A methionine on a helix of ribosome-binding factor A from Elusimicrobiota lay at the heart of this site, with other nonpolar side chains, a histidine and several charged residues around it. The binder was a nanobody. All structures and changes in binding came from computation, not measurement.

Target sequence: MIDRIKRLEALFLEEISTIISKMISTGSFKGFVTITGVRISKDLRTAQVRYSVFGSVEDRITTQEKLSILRSEIGAMLRHRLHLKRIPSFTFVYDDTPEKASKVETIFSVIEKEKNADK

Starting nanobody: QVQLVESGGGSVQAGGSLRLSCAASGNTSGIVAMGWFRQGPGKEREGVASIWKLIDETYYTDSVKGRFTISQDNAKNTIYLQMNSLKPEDTAMYFCAGVDDSPGDEFDLEYYKYWGRGTQVTVSS

Structure prediction before any mutation:
Amino acid sequence: MIDRIKRLEALFLEEISTIISKMISTGSFKGFVTITGVRISKDLRTAQVRYSVFGSVEDRITTQEKLSILRSEIGAMLRHRLHLKRIPSFTFVYDDTPEKASKVETIFSVIEKEKNADK
Amino acid sequence: QVQLVESGGGSVQAGGSLRLSCAASGNTSGIVAMGWFRQGPGKEREGVASIWKLIDETYYTDSVKGRFTISQDNAKNTIYLQMNSLKPEDTAMYFCAGVDDSPGDEFDLEYYKYWGRGTQVTVSS
Repeated sequence: MIDRIKRLEALFLEEISTIISKMISTGSFKGFVTITGVRISKDLRTAQVRYSVFGSVEDRITTQEKLSILRSEIGAMLRHRLHLKRIPSFTFVYDDTPEKASKVETIFSVIEKEKNADK
Repeated sequence: QVQLVESGGGSVQAGGSLRLSCAASGNTSGIVAMGWFRQGPGKEREGVASIWKLIDETYYTDSVKGRFTISQDNAKNTIYLQMNSLKPEDTAMYFCAGVDDSPGDEFDLEYYKYWGRGTQVTVSS
């Protein structure tokens, strides 16, 4: 069971990444999106597809909206490409790991600016 | 509603070529795949070719591989079927079809929700 779930997670990661790359290639999707992980529930009913976006906060918001609109189409293509009768109901979840690192640097810059202004 | 309109049918000699078009109109934003089906005299309707619109991925039934090419122009919401090296057994009514969520095989008639009226292709020997 666990090996099967991890294999399915890897297949989902690979195929969803391929689908998005093809959509970018055809102009159907715009943006710099990386699928960073897939987690499938133990009962195989749900999944979370984690992604990151290179760019501004506005790029992130736009990408989130586009993925939400296209979720159903991506699911249909995924089911077809994997020859599966059913797939877990999945959602796209933003991976904020790069932003957390960037926020630490930004906070540090603000602290330095505040010290200088007290002078 | 979605409306599919085929064109480009006609009569041609064996070995000839035809190009079919299918223009989609109406609320087409949810269509994930489109395809061509055909029905010959006294035969059941069968799949010919299909295309997954957002990723430009194509599929063909074995009897047409190498002879037919499906393509699309997304700006015009139109798919095409280029039919080369036509044979008398290709004589059929050709139907354009579309699906907004496909849980199964790309040529299973039950999954296609939208259908055109068809265009006749006749290949004489």

Numbering ran sequentially along each chain, without an antibody scheme. In the starting model, the binder's CDR2 loop set Trp52, Leu54 and Ile55 against that methionine, Met77, while its Glu57 formed salt bridges with target Lys22 and Arg81. Binder Tyr59 and Glu106 met target His80, Val32 in CDR1 rested on target Glu73, and Asp101 in CDR3 paired with target Arg79. Each variant was made from and compared with the baseline, the best design up to that point.

## Variant 1: S29Y

The complex bearing S29Y was predicted to be looser than the baseline. Ser29 in CDR1 had only grazed target Glu73, and the tyrosine variant could not be placed reliably, so the contacts left the decline unexplained.

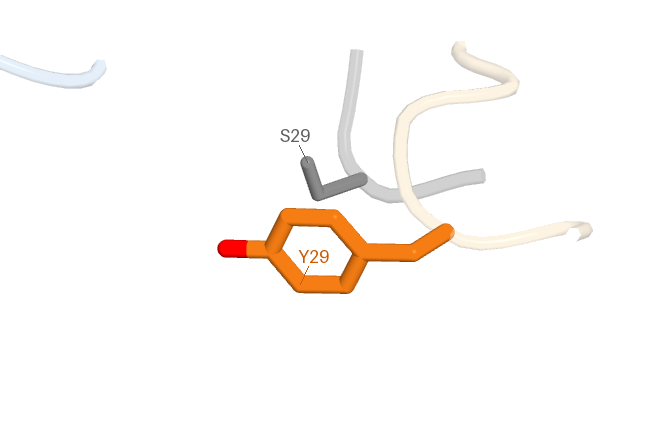
S29Y, old side chain gray and new orange, with no target residue (blue in other close-ups) near enough to draw. The close-ups each come from a single predicted structure, whose polar contacts are dashed; the description keeps to bonds found in a majority of the models.

## Variant 2: D56E

For the D56E variant, predicted affinity held about steady. Asp56 in CDR2 had just reached target Thr26. The longer glutamate kept the charge and settled against that threonine, without evident benefit, and was not retained.

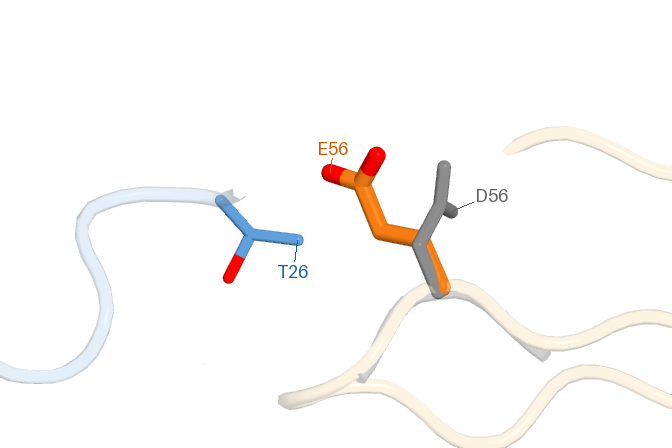
D56E beside target Thr26.

## Variant 3: G104E

The computed verdict on G104E was improved binding. Gly104 in CDR3 had no lasting partner, whereas glutamate lay against target Lys85, and binder Glu57 gained packing on target Lys22. An acid plausibly suited this basic edge of the site. G104E entered the baseline.

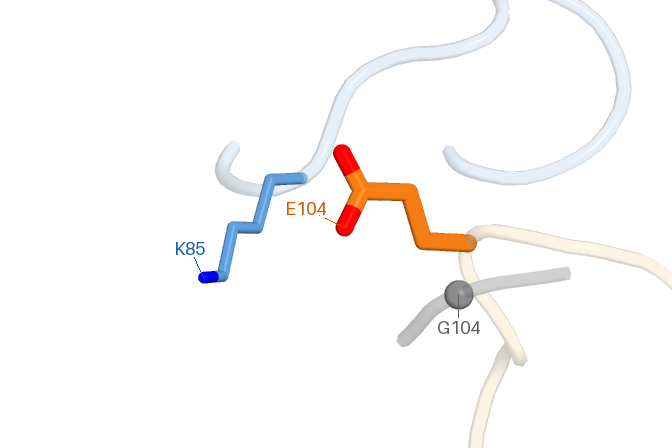
G104E with target Lys85.

## Variant 4: I31T

In the predictions, I31T seemed to hurt binding. Ile31 in CDR1 had made no consistent target contact, and the variant's placement was uncertain. The isoleucine may have supported the loop in a way that a smaller, polar residue could not.

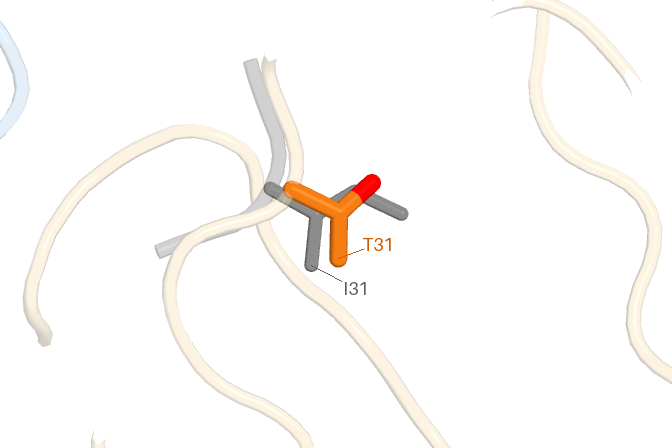
I31T laid onto the earlier design's pose, with no target residue in range.

## Variant 5: S102I

Adding S102I was expected to tighten binding. Ser102 in CDR3 had hydrogen-bonded to the backbone of target Ala76 and His80 and touched Ala76 and Arg79. Isoleucine instead covered Ala76 and Met77, suggesting that nonpolar burial was worth more here than those bonds.

Other contacts shifted too: binder Trp52 traded target Ala76 for Arg81, and binder Ile55 reached target Met23, while binder Tyr59 lost its hydrogen bond to His80. S102I was carried forward.

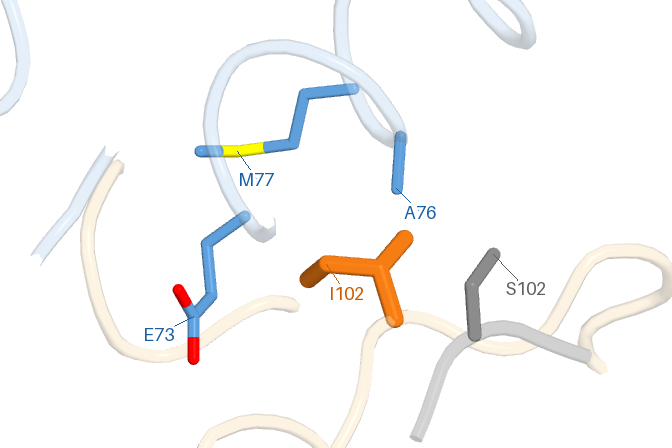
S102I with target Glu73, Ala76 and Met77, the old binder laid onto the new pose.

## Variant 6: I55L

With I55L, the modelled complex was much looser than the baseline. Ile55 in CDR2 had nestled among target Ile19, Lys22, Met23 and Met77, and leucine yielded no dependable arrangement. Since the two are isomers, the fit probably depended on where the side chain branched.

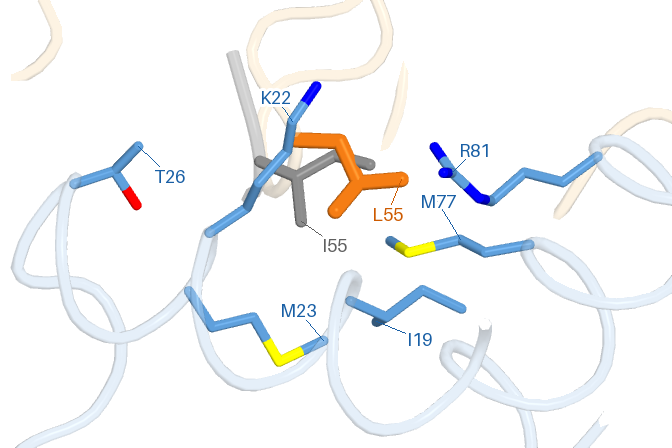
I55L among target Ile19, Lys22, Met23, Thr26, Met77 and Arg81.

## Variant 7: D56T

Predicted affinity declined sharply for D56T. The loss of a faint contact with target Thr26 could hardly explain why the variant found no convincing pose. As glutamate had been tolerated, losing the charge or adding a branch near the backbone may have disturbed CDR2.

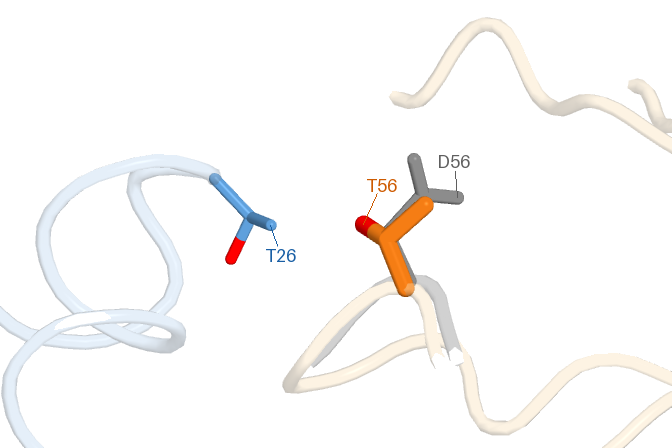
D56T beside target Thr26.

## Variant 8: E104L

The verdict on E104L was far worse predicted binding. In this baseline, binder Glu104 only brushed target Arg79 and His80, and the leucine variant could not be positioned with confidence. Glutamate's advantage over both glycine and leucine suggested a role for charge, which acts even without close packing.

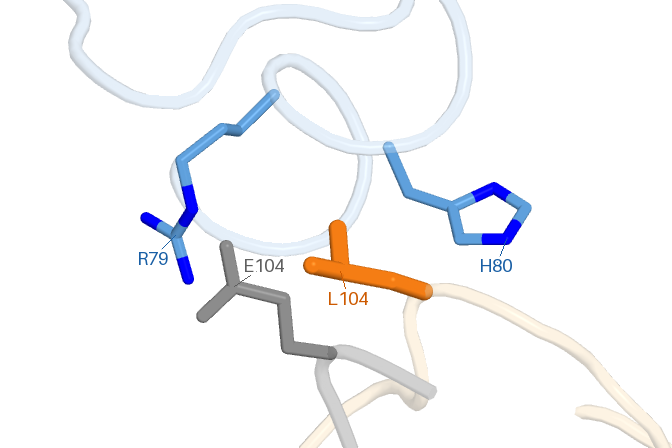
E104L with target Arg79 and His80.

## Variant 9: I102T

I102T appeared to harm computed binding. Threonine kept the contact with target Ala76 and added hydrogen bonds to Glu73, but gave up Met77. Among other shifts, binder Trp52 lost target Arg81. As with serine, polar bonds seemed a poor substitute for isoleucine's nonpolar cover.

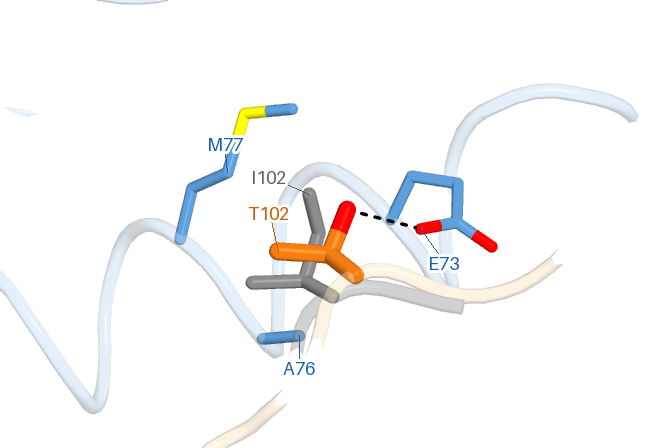
I102T with target Glu73, Ala76 and Met77.

## Variant 10: E106Q

Adding E106Q was predicted to make binding much tighter. Both glutamate and glutamine at this CDR3 position hydrogen-bonded to target His80. Elsewhere, binder Leu54 gained packing on target Met77, while binder Asp101 came near the like-charged target Glu73.

A neutral amide generally costs less to remove from water than a carboxylate, which may have helped, though the contacts did not explain so large a gain. E106Q joined the baseline.

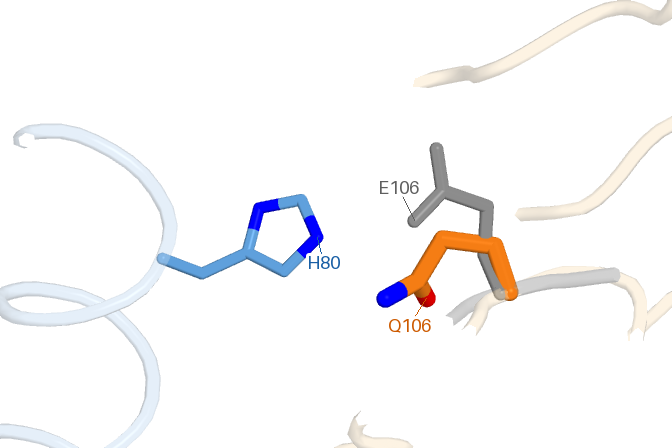
E106Q beside target His80.

## Variant 11: W52Y

The W52Y complex was computed to be far looser than the baseline. Binder Trp52 had spanned target Met77, His80 and Arg81, and no trustworthy pose emerged with tyrosine. A single ring probably could not cover the same surface as the broad indole.

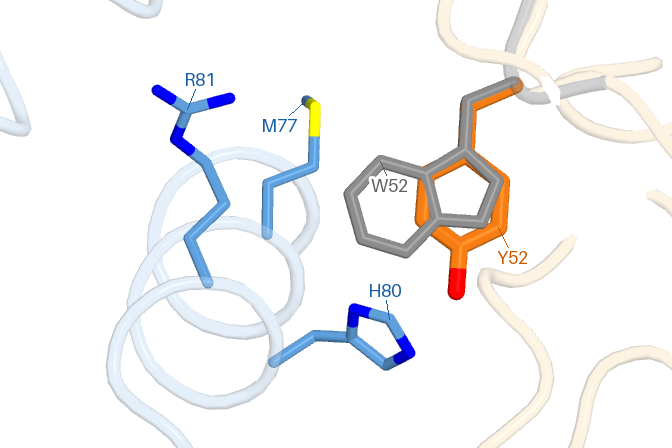
W52Y with target Met77, His80 and Arg81.

## Variant 12: Y59E

For Y59E, modelled affinity fell steeply. Tyr59 in CDR2 had leaned on target His80. Glutamate found no stable partner, and binder Glu57 lost its salt bridge to target Lys22. Another negative charge near the binder's Asp56 and Glu57 may have been unfavorable.

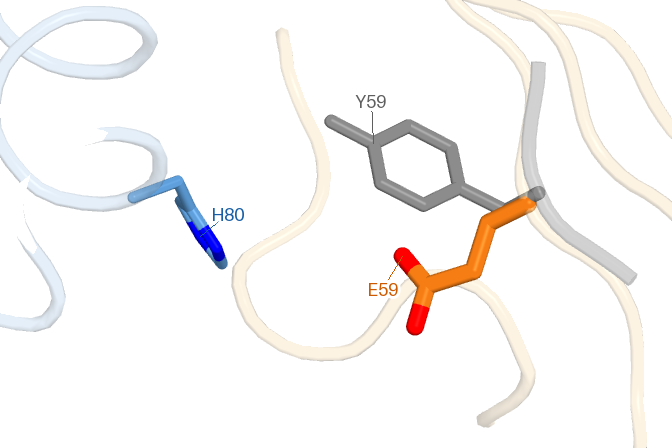
Y59E with target His80.

## Variant 13: E57W

The computed verdict on E57W was greatly worsened binding. Binder Glu57 had bridged target Lys22 and Arg81, and the variant lacked a reliable pose. Bulky, uncharged tryptophan could form neither salt bridge and may also have crowded the site.

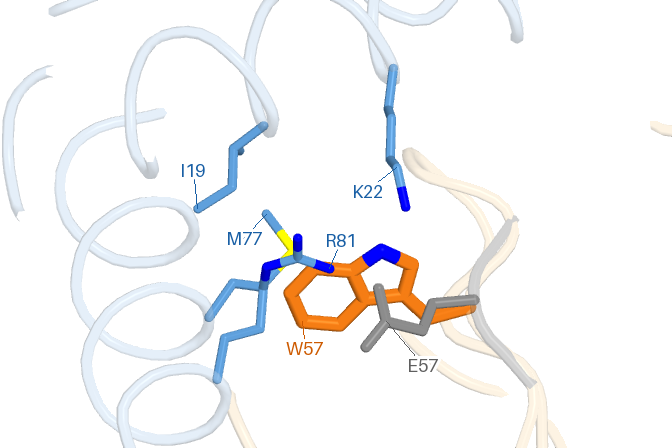
E57W laid onto the earlier design's pose, with target Ile19, Lys22, Met77 and Arg81.

## Variant 14: Y59N

Y59N seemed not to matter for predicted binding. The contact with target His80 disappeared, as did the bridge from binder Glu57 to target Lys22. Y59E had suffered the same losses, so its added charge was the likelier cause of its decline. The baseline kept tyrosine.

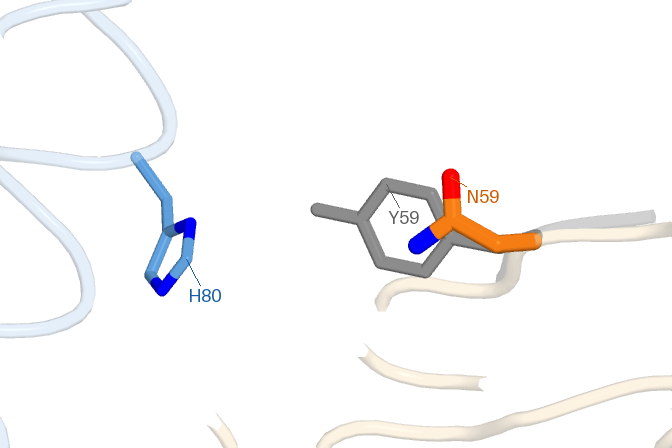
Y59N with target His80.

## Variant 15: D100N

Adding D100N was expected to leave binding about the same. Aspartate and asparagine at this CDR3 position both only skimmed target Glu73, so there was presumably little repulsion to relieve. Asp100 stayed.

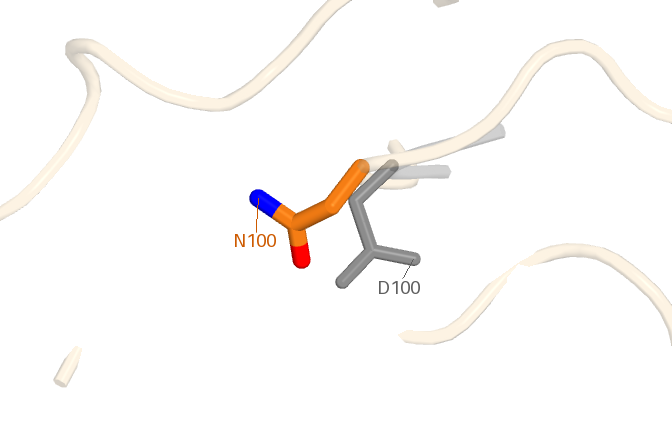
D100N, with no target residue close enough to show.

## Variant 16: K53F

The complex bearing K53F was predicted to be much looser than the baseline. Lys53 in CDR2 had lightly touched target Thr26 and Ser28, too little to explain the decline, and the variant's pose was unresolved. An aromatic ring may have unsettled the loop between Trp52 and Leu54.

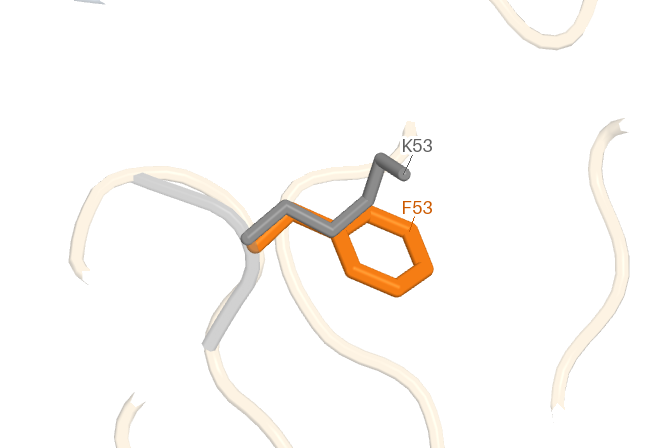
K53F, with no target residue near enough to draw.

## Variant 17: E57D

For E57D, computed affinity was essentially unchanged. The shorter aspartate preserved the salt bridges to target Lys22 and Arg81, and binder Asp56 settled against target Thr26. Charge apparently mattered more than reach. Glu57 remained in the baseline.

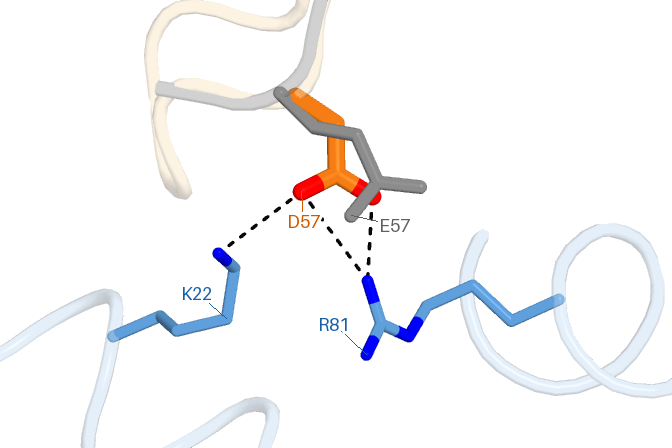
E57D with target Lys22 and Arg81.

## Variant 18: K53R

The predicted verdict on K53R was steady binding. Like lysine, arginine made only glancing contact with target Thr26 and Ser28. Set beside the phenylalanine result, this suggested a preference for a flexible, charged side chain. The replacement was not kept.

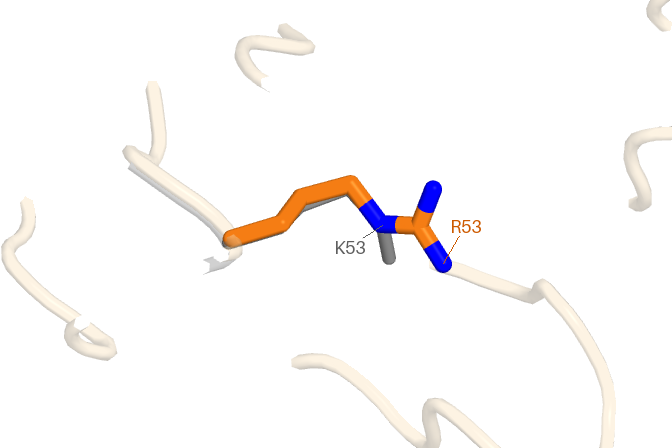
K53R, with no target residue in range.

## What the target favored

The best design carried G104E+S102I+E106Q and was predicted to bind far better than the start. In its confidently modelled interface, binder Glu104 formed a salt bridge with target Arg79, the original partner of binder Asp101.

Final nanobody: QVQLVESGGGSVQAGGSLRLSCAASGNTSGIVAMGWFRQGPGKEREGVASIWKLIDETYYTDSVKGRFTISQDNAKNTIYLQMNSLKPEDTAMYFCAGVDDIPEDQFDLEYYKYWGRGTQVTVSS

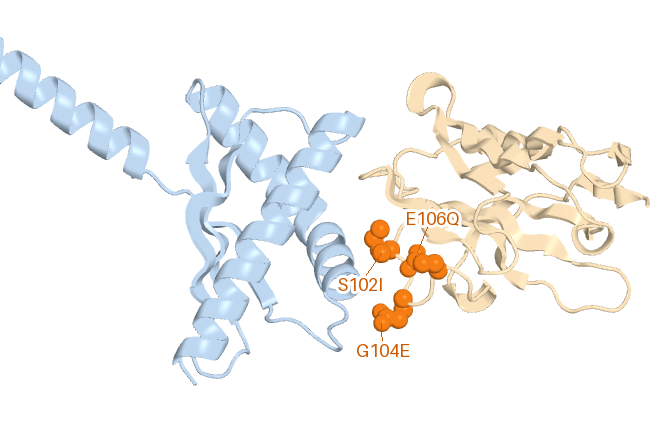
The final complex, target pale blue and binder pale orange, with side chains that differ from the start as orange spheres.

The predictions favored a closely fitted nonpolar cluster around target Met77: the binder's broad Trp52, isoleucines at 55 and 102, and Leu54, which also made backbone hydrogen bonds with target Thr26 and Ser28. Around that core, they favored either acid at binder position 57 for target Lys22 and Arg81, glutamate at 104 near Arg79, and neutral glutamine at 106 for His80.

They disfavored reshaping the core, even conservatively, placing small polar residues at 102, exchanging the acids at 57 or 104 for nonpolar groups, and adding an acid at 59. Binder positions with little target contact also called for care: the models preferred Ser29 and Ile31 to the replacements tried, a basic residue at 53 and an acidic one at 56.